A single phenylalanine, set just after two prolines at the start of a strand, marks the binding site on the target, a bacterial SCP orthologue domain-containing protein from the Terrabacteria group. The binder is a 72-residue minibinder with two helices and two strands. Every structure and binding effect described here is predicted by computation, and none is measured in a laboratory.

Target sequence: MARAKIPDEVGGPATRAAVAGGADRETTATAVRYLLQLLAERAPGNTVEVRVPPFGAVQCIPGPRHTRGTPPNVIETDAATWLSLASGGTTWEEGVASGRIHASGQRASLEGLVPLRY

Starting binder: QEEEEEERRFRRFFRRLRREFRRQRRENRNGRIIFDFEEGDGPGLFVFNGVDEDEFEQQLRRWFRDFILAAQ

Co-folded model of the target and the binder:
């Protein structure tokens, strides 16, 4: 069932718990999803697809849109790396250089958009 | 045979979401479309921006394989 977006009263605590470490799967899932929602709100658009399987994906960042077939700008990473990017524990450059982030396409960058305020 | 079953599962899934997509689009034609699934109904959050129904279906079909089938 599809629902309204994750409220701050739920997403904030989940994010703080997940960033602190040791959170269970459900809390981590909520944190990852909430942070993706925040990214899409901060930088609305459909130029870049950010994927954190299996938890979710968002389109974000203004610019040329891709509406058919394989998206031209894709960022994919895991939950731990996404949490670290969003919380400021890892910079965008560090994540890419370390191989923890797969970024494909000329515009596939979150530099200047992370960390997020949660 | 396997492809036919997957297609039927996708069409059932898509039918549930199409009504909500149309509802959200009526409220904000060019705005953000947000699906946040309950645990067990799907793998997570999907946010679309300014997509029409054909584009929504195409993107959802791709995500169905990557996120929904993989979450089983």

Each variant mutates the best binder so far, called the incumbent. The first incumbent is the starting design, which has no reliable pose on the target.

## Variant 1: F46Y

F46Y adds a hydroxyl to a ring on the binder's second strand, whose contacts are unknown. Is binding lost? Yes, predicted binding declines. The variant also lacks a reliable pose, so no contacts explain the result, and the starting design stays.

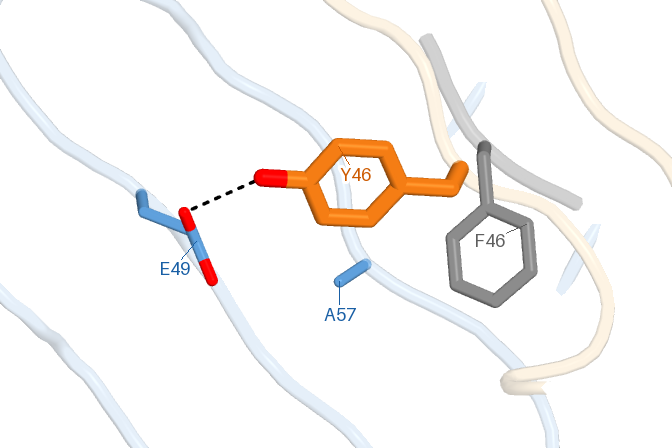
F46Y is shown with target Glu49 and Ala57, with the old side chain in gray, the new one in orange and target residues in blue. Each close-up shows one of several predicted models, with close polar atoms joined by dashes; some don't hold up in repeat predictions, and the text doesn't count them.

## Variant 2: E55L

E55L replaces an acid on the binder's second helix, with no known partner, by a hydrophobic side chain. What is the verdict? Detrimental, by prediction. The binder still cannot be placed with confidence, which leaves the cause open.

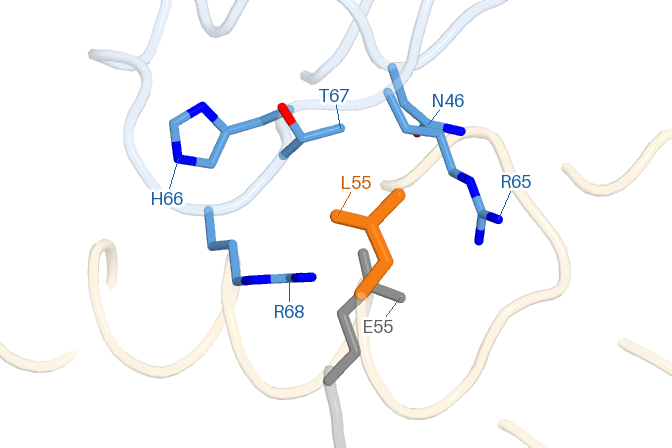
E55L is shown with target Asn46, Arg65, His66, Thr67 and Arg68.

## Variant 3: F35D

F35D trades an aromatic ring on the binder's first strand, again without known contacts, for a small acid. Is that bad news for binding? Yes, predicted binding suffers. No dependable pose emerges, though aspartate's poor fit to strands is a possible reason.

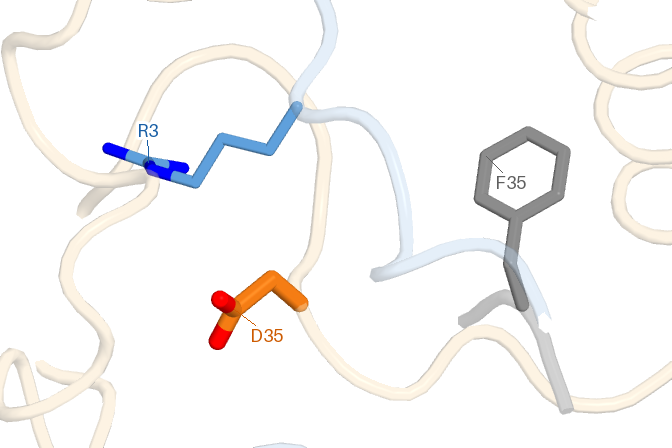
F35D is shown with target Arg3, with the old binder laid onto the new pose.

## Variant 4: D36L

D36L replaces the neighboring aspartate, whose contacts are also unknown, with leucine. Does this variant bind more tightly or more loosely than the incumbent? More tightly, in the prediction, and it becomes the incumbent.

A pose now emerges in which binder Leu36 forms a backbone hydrogen bond with target Arg3 and rests against Arg3 and Ile6. Leucine probably suits both the strand and these nonpolar contacts better than a charged side chain does.

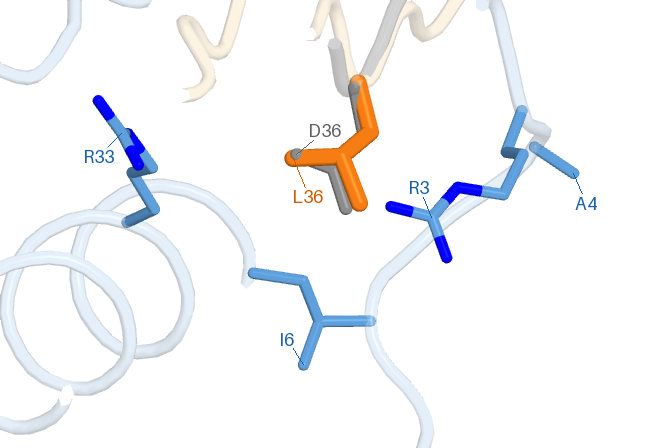
D36L is shown with target Arg3, Ala4, Ile6 and Arg33.

## Variant 5: Q59T

Binder Gln59, on the second helix, hydrogen-bonds to the backbone of target Gly69. Is Q59T harmful or helpful to the complex? Very helpful, by prediction, and it joins D36L in the incumbent.

The threonine only grazes target Gln59 and Thr67. Elsewhere, binder Gln24 and Phe35 gain contact with target Ala4, and Phe35 with target Lys5, while some other contacts along that tail disappear. A shorter side chain may let the helix settle better, but the contacts do not clearly explain so large a gain.

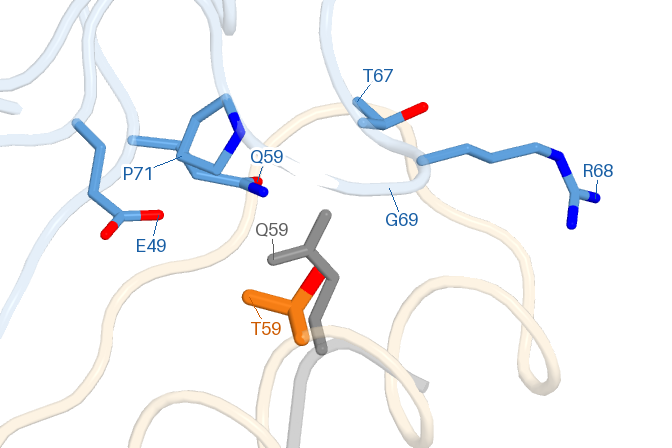
Q59T is shown with target Glu49, Gln59, Thr67 and Gly69.

## Variant 6: F37Y/F67T

Binder Phe37, in a loop, pairs its backbone with target Arg3 and leans on Arg3 and Ile6. Binder Phe67, on the second helix, covers target Arg51, Pro53, Pro54, Gly56 and Ala57. Would F37Y/F67T help or hurt? It is predicted to hurt badly.

The pose moves, binder Tyr37 merely brushes target Met1 and Arg33, and binder Thr67 keeps only target Pro53. Threonine seems too small to cover the patch, although either mutation could be responsible.

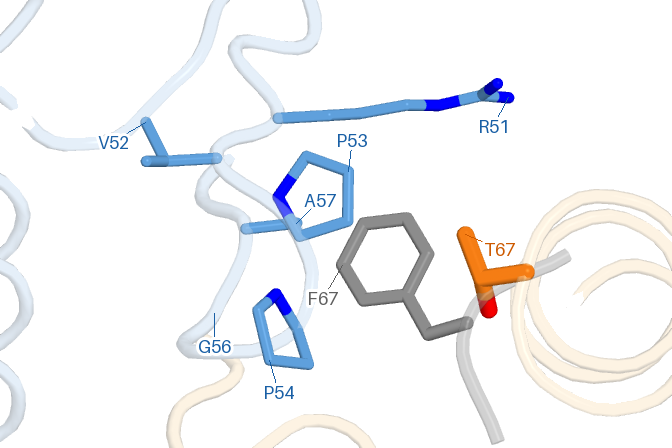
F67T is shown with target Arg51, Val52, Pro53, Pro54, Gly56 and Ala57.

## Variant 7: E38L/F46D

Binder Glu38, in a loop, lightly touches target Met1 and Ala2, while binder Phe46 skims target Gly56 and Ala57. Is binding lost with E38L/F46D? Yes, predicted binding falls steeply, and no reliable pose remains. An aspartate may destabilize the binder's second strand, but its effect cannot be separated from that of E38L.

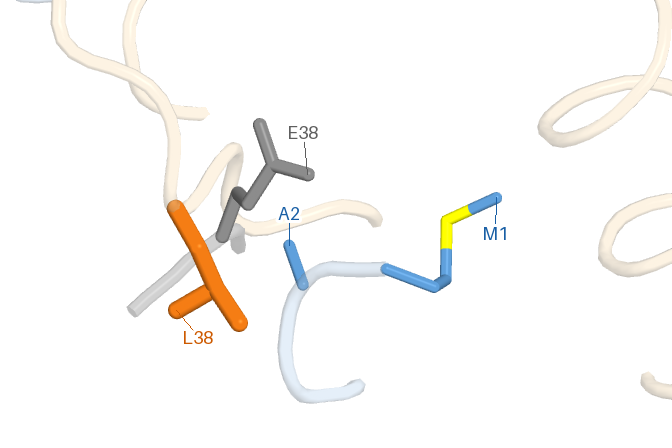
E38L is shown with target Met1 and Ala2.

## Variant 8: V47L

Binder Val47, on the second strand, forms backbone hydrogen bonds with target Ala57 and Gln59, and its side chain meets target Ala40 and Val58. What is the verdict on V47L? Strongly detrimental, by prediction.

Leucine keeps those side-chain partners and adds target Gln37, but the backbone bonds vanish, as does a salt bridge from binder Glu55 to target Arg68. Valine branches at its beta carbon, which favors a strand shape. Leucine branches farther out and probably supports the pairing less well.

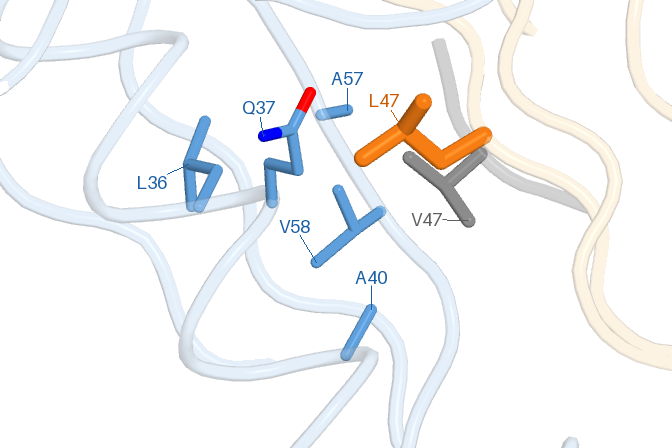
V47L is shown with target Leu36, Gln37, Ala40, Ala57 and Val58.

## Variant 9: V47I

V47I adds one carbon to the same valine, which lies against target Ala40 and Val58. Is that bad news for binding? No, the predicted effect is about neutral, and the incumbent keeps valine.

Although the pose shifts, isoleucine retains the backbone bonds to target Ala57 and Gln59 while touching the same side chains as leucine. Since isoleucine is beta-branched and leucine is not, shape seems to matter more here than the added carbon.

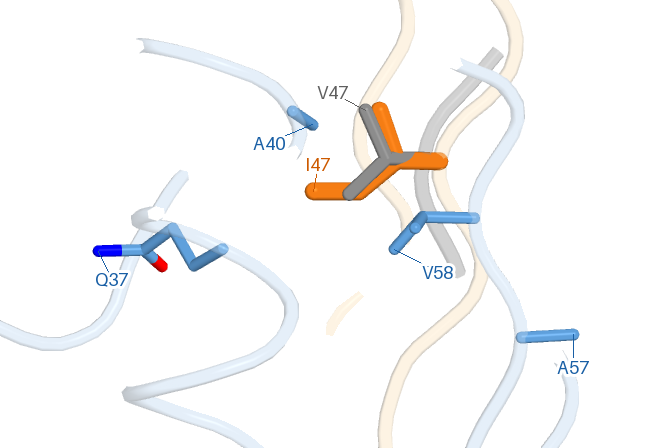
V47I is shown with target Gln37, Ala40, Ala57 and Val58.

## Variant 10: G44E

Binder Gly44, in the loop before the second strand, makes glancing contact with target Arg33 and Phe55. Does the G44E variant bind more tightly or more loosely? Far more loosely, in the prediction.

The glutamate only brushes target Arg33, Phe55 and Gly56, forming no salt bridge with the arginine, and contacts along the target's tail rearrange. The loop may need glycine's small size or backbone freedom.

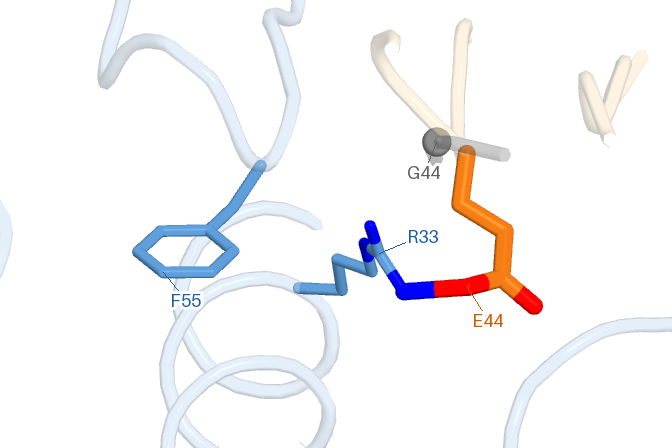
G44E is shown with target Arg33 and Phe55.

## Variant 11: Q58G

Binder Gln58, on the second helix, just reaches target Arg68 and Gly69. Is Q58G harmful or helpful to the complex? Very harmful, by prediction.

Glycine makes no lasting target contact, and the distant backbone bond between binder Phe37 and target Arg3 is lost. Because glycine tends to destabilize helices, the damage plausibly comes through the binder's own fold.

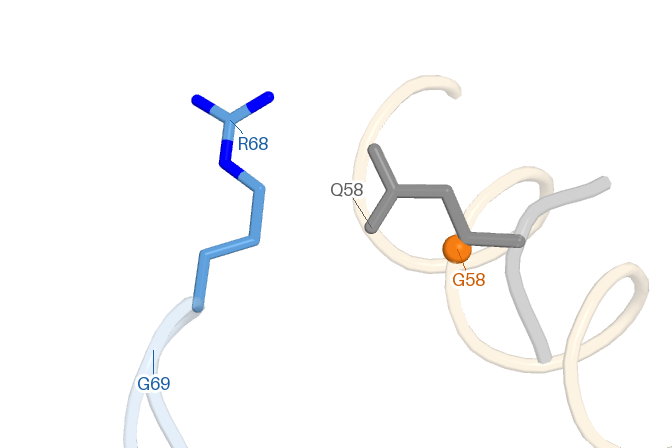
Q58G is shown with target Arg68 and Gly69.

## Variant 12: R23W/V47W

Binder Arg23, on the first helix, grazes target Ala4, while binder Val47 pairs with the target strand and touches target Ala40 and Val58. Would R23W/V47W help or hurt? It is expected to hurt greatly.

Binder Trp23 finds no steady partner, and binder Trp47 keeps only target Val58, losing the backbone bonds. This fits a need for a compact, beta-branched residue at position 47, though R23W may share the blame.

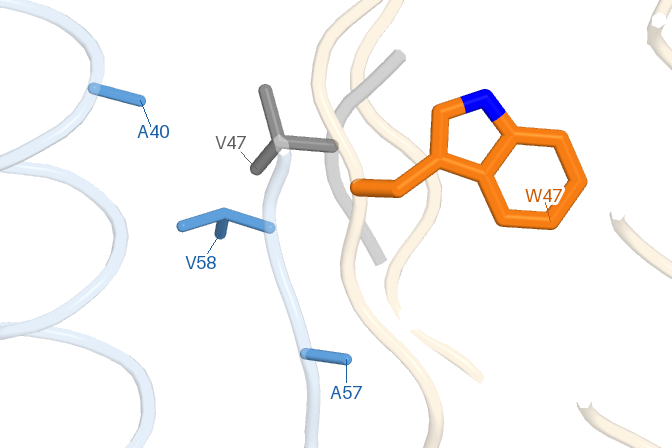
V47W is shown with target Ala40, Ala57 and Val58.

## Variant 13: F37Q/F67K

F37Q/F67K removes two binder rings, one resting on target Arg3 and Ile6 and the other on the patch around target Pro53. Is binding lost? Yes, predicted binding declines sharply.

In a shifted pose, binder Gln37 scarcely reaches target Met1 and Arg33, and binder Lys67 has no stable target contact. Lysine is probably a poor match for a largely nonpolar patch bordered by an arginine, but the two mutations are again inseparable.

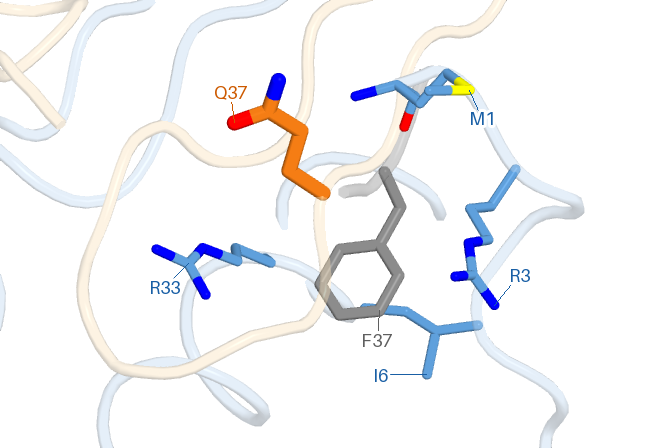
F37Q is shown with target Met1, Arg3, Ile6 and Arg33.

## Variant 14: N49Q/D66F

Binder Asn49, in a loop, touches target Gly45 and hydrogen-bonds through its backbone to target Asn46 and Gln59. Binder Asp66, on the second helix, forms a salt bridge with target Arg51. What is the verdict on N49Q/D66F? Beneficial, by prediction, and both mutations enter the incumbent.

The pose shifts. Binder Gln49 keeps its backbone bonds, meets target Pro44 and adds hydrogen bonds to the backbone of target Ala40 and Gln59. Binder Phe66 lies against target Arg51, and binder Phe67 gains target Val52. Either glutamine's longer reach or the new ring could explain the gain, and this variant alone cannot decide between them.

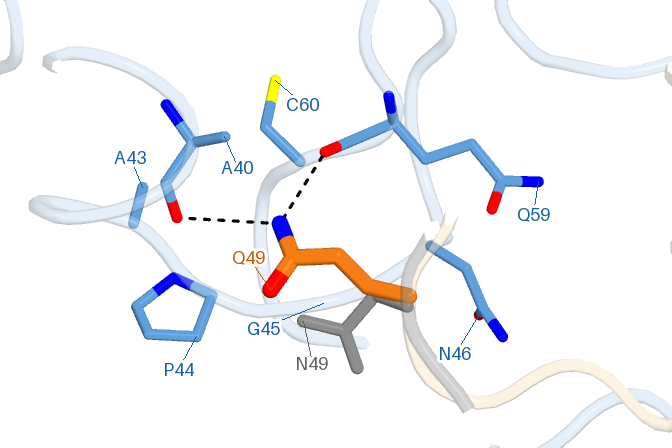
N49Q is shown with target Ala40, Pro44, Gly45, Asn46 and Gln59.

## Variant 15: G44Q/R62L

Binder Gly44 lightly touches target Arg33 and Phe55. Binder Arg62, on the second helix, forms a salt bridge with target Glu49 and rests on target Pro72. Is G44Q/R62L bad news for binding? Yes, predicted binding suffers severely.

The binder can no longer be placed reliably. Leucine cannot form the salt bridge, and glutamine may strain the loop, so either or both could be at fault.

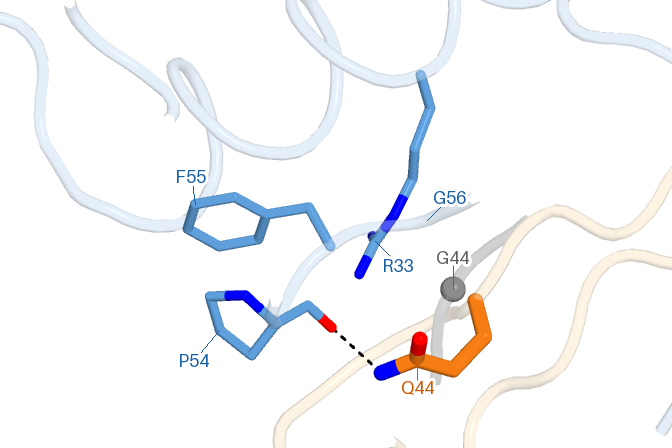
G44Q is shown with target Arg33, Pro54, Phe55 and Gly56.

## Variant 16: Q1S

Binder Gln1 has no steady contact with the target. Does the Q1S variant bind more tightly or more loosely? Neither, as it is predicted to bind about as well, and the incumbent stays. Serine is equally unengaged, which probably explains why the exchange matters so little.

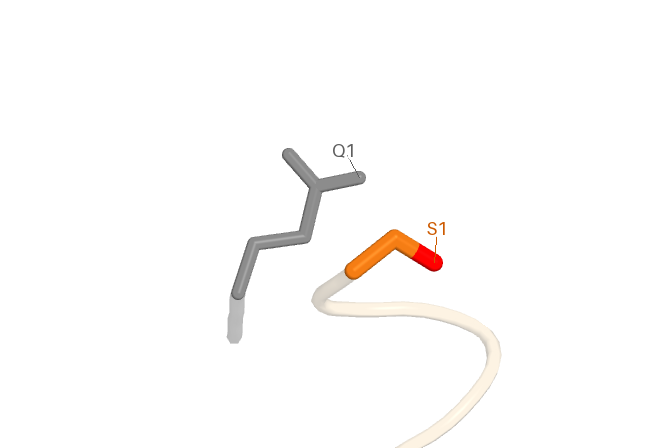
Q1S is shown with no target residue close enough to be drawn.

## Variant 17: F66D

Binder Phe66 rests on target Arg51, and F66D restores the original aspartate while keeping binder Gln49. Is that harmful or helpful to the complex? Very harmful, in the prediction.

The salt bridge to target Arg51 returns, but binder Phe67 loses target Val52 and binder Leu36 loses target Ile6. This reversal isolates position 66 and points to D66F as the main source of the gain from N49Q/D66F. A ring lying against the arginine may seat the helix better than an ion pair, which must compete with water.

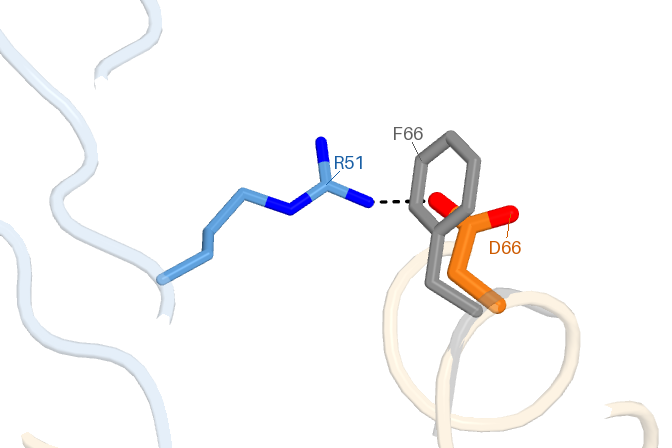
F66D is shown with target Arg51.

## Variant 18: G42R/W63R

Binder Gly42, in a loop, has no lasting target contact. Binder Trp63, on the second helix, hydrogen-bonds to target Glu49 and lies across Glu49, Ala57, Val58 and Gln59. Would G42R/W63R help or hurt? It is predicted to hurt badly, leaving no trustworthy pose. Losing the broad tryptophan ring is the likelier cause, although G42R is not tested alone.

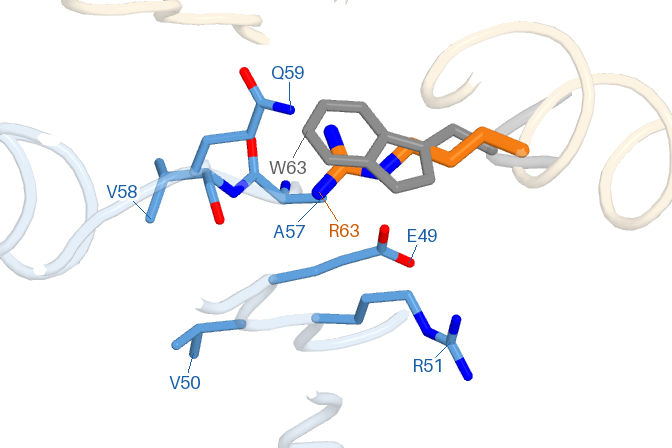
W63R is shown with target Glu49, Arg51, Ala57, Val58 and Gln59, with the variant laid onto the earlier design's pose.

## Variant 19: G44F

G44F puts a ring on the binder glycine that skims target Arg33 and Phe55. Is binding lost? Yes, predicted binding declines.

Binder Phe44 gains contact with target Pro54, and binder Pro43 engages target Arg33, but binder Phe67 loses target Val52. Every variant that replaces this glycine fares worse, suggesting that its size or flexibility is worth more than the added contacts.

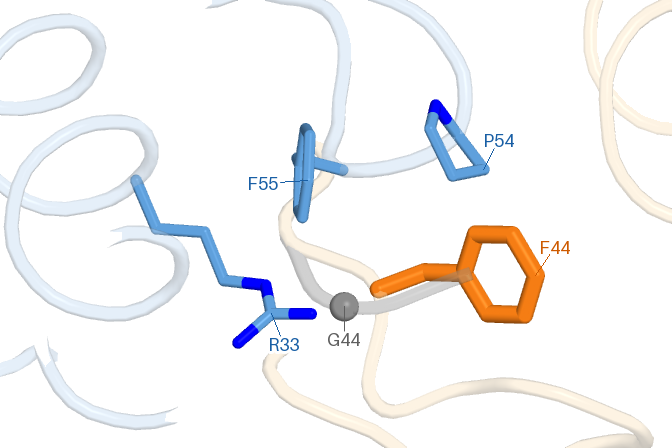
G44F is shown with target Arg33, Pro54 and Phe55.

## What the target wants

The best design is variant 14, which carries D36L/N49Q/Q59T/D66F. It has a confidently modelled interface and is predicted to bind far better than the start.

Final binder: QEEEEEERRFRRFFRRLRREFRRQRRENRNGRIIFLFEEGDGPGLFVFQGVDEDEFEQTLRRWFRFFILAAQ

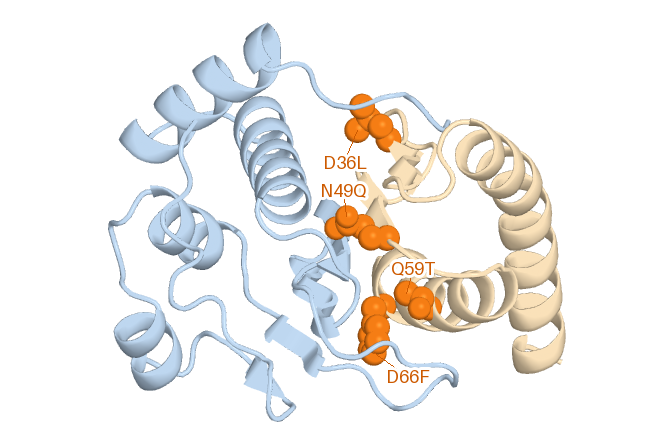
The whole final complex is shown with the target in pale blue, the binder in pale orange and the side chains that differ from the start as orange spheres.

The predictions favor a binder strand that pairs with the target's, through backbone bonds from binder Leu45 and Val47 to target Phe55, Ala57 and Gln59. Binder position 47 does best with beta-branched valine or isoleucine, and position 44 with glycine.

On the binder's second helix, they favor aromatic rings: Trp63 across the target strand, Phe66 against target Arg51, and Phe67 over target Pro53 and Pro54. Binder Arg62 adds a salt bridge to target Glu49. Of these four, only Phe66 is tested on its own. Threonine is strongly preferred to glutamine at binder position 59, and leucine to aspartate at position 36, where it meets target Lys5 and Ile6. Binder Gln49 supplies hydrogen bonds but shows no independent benefit.

The predictions argue against aspartate in the binder's strands, glycine within its second helix, leucine or tryptophan at position 47, a side chain at position 44, and small or charged replacements for the interface rings.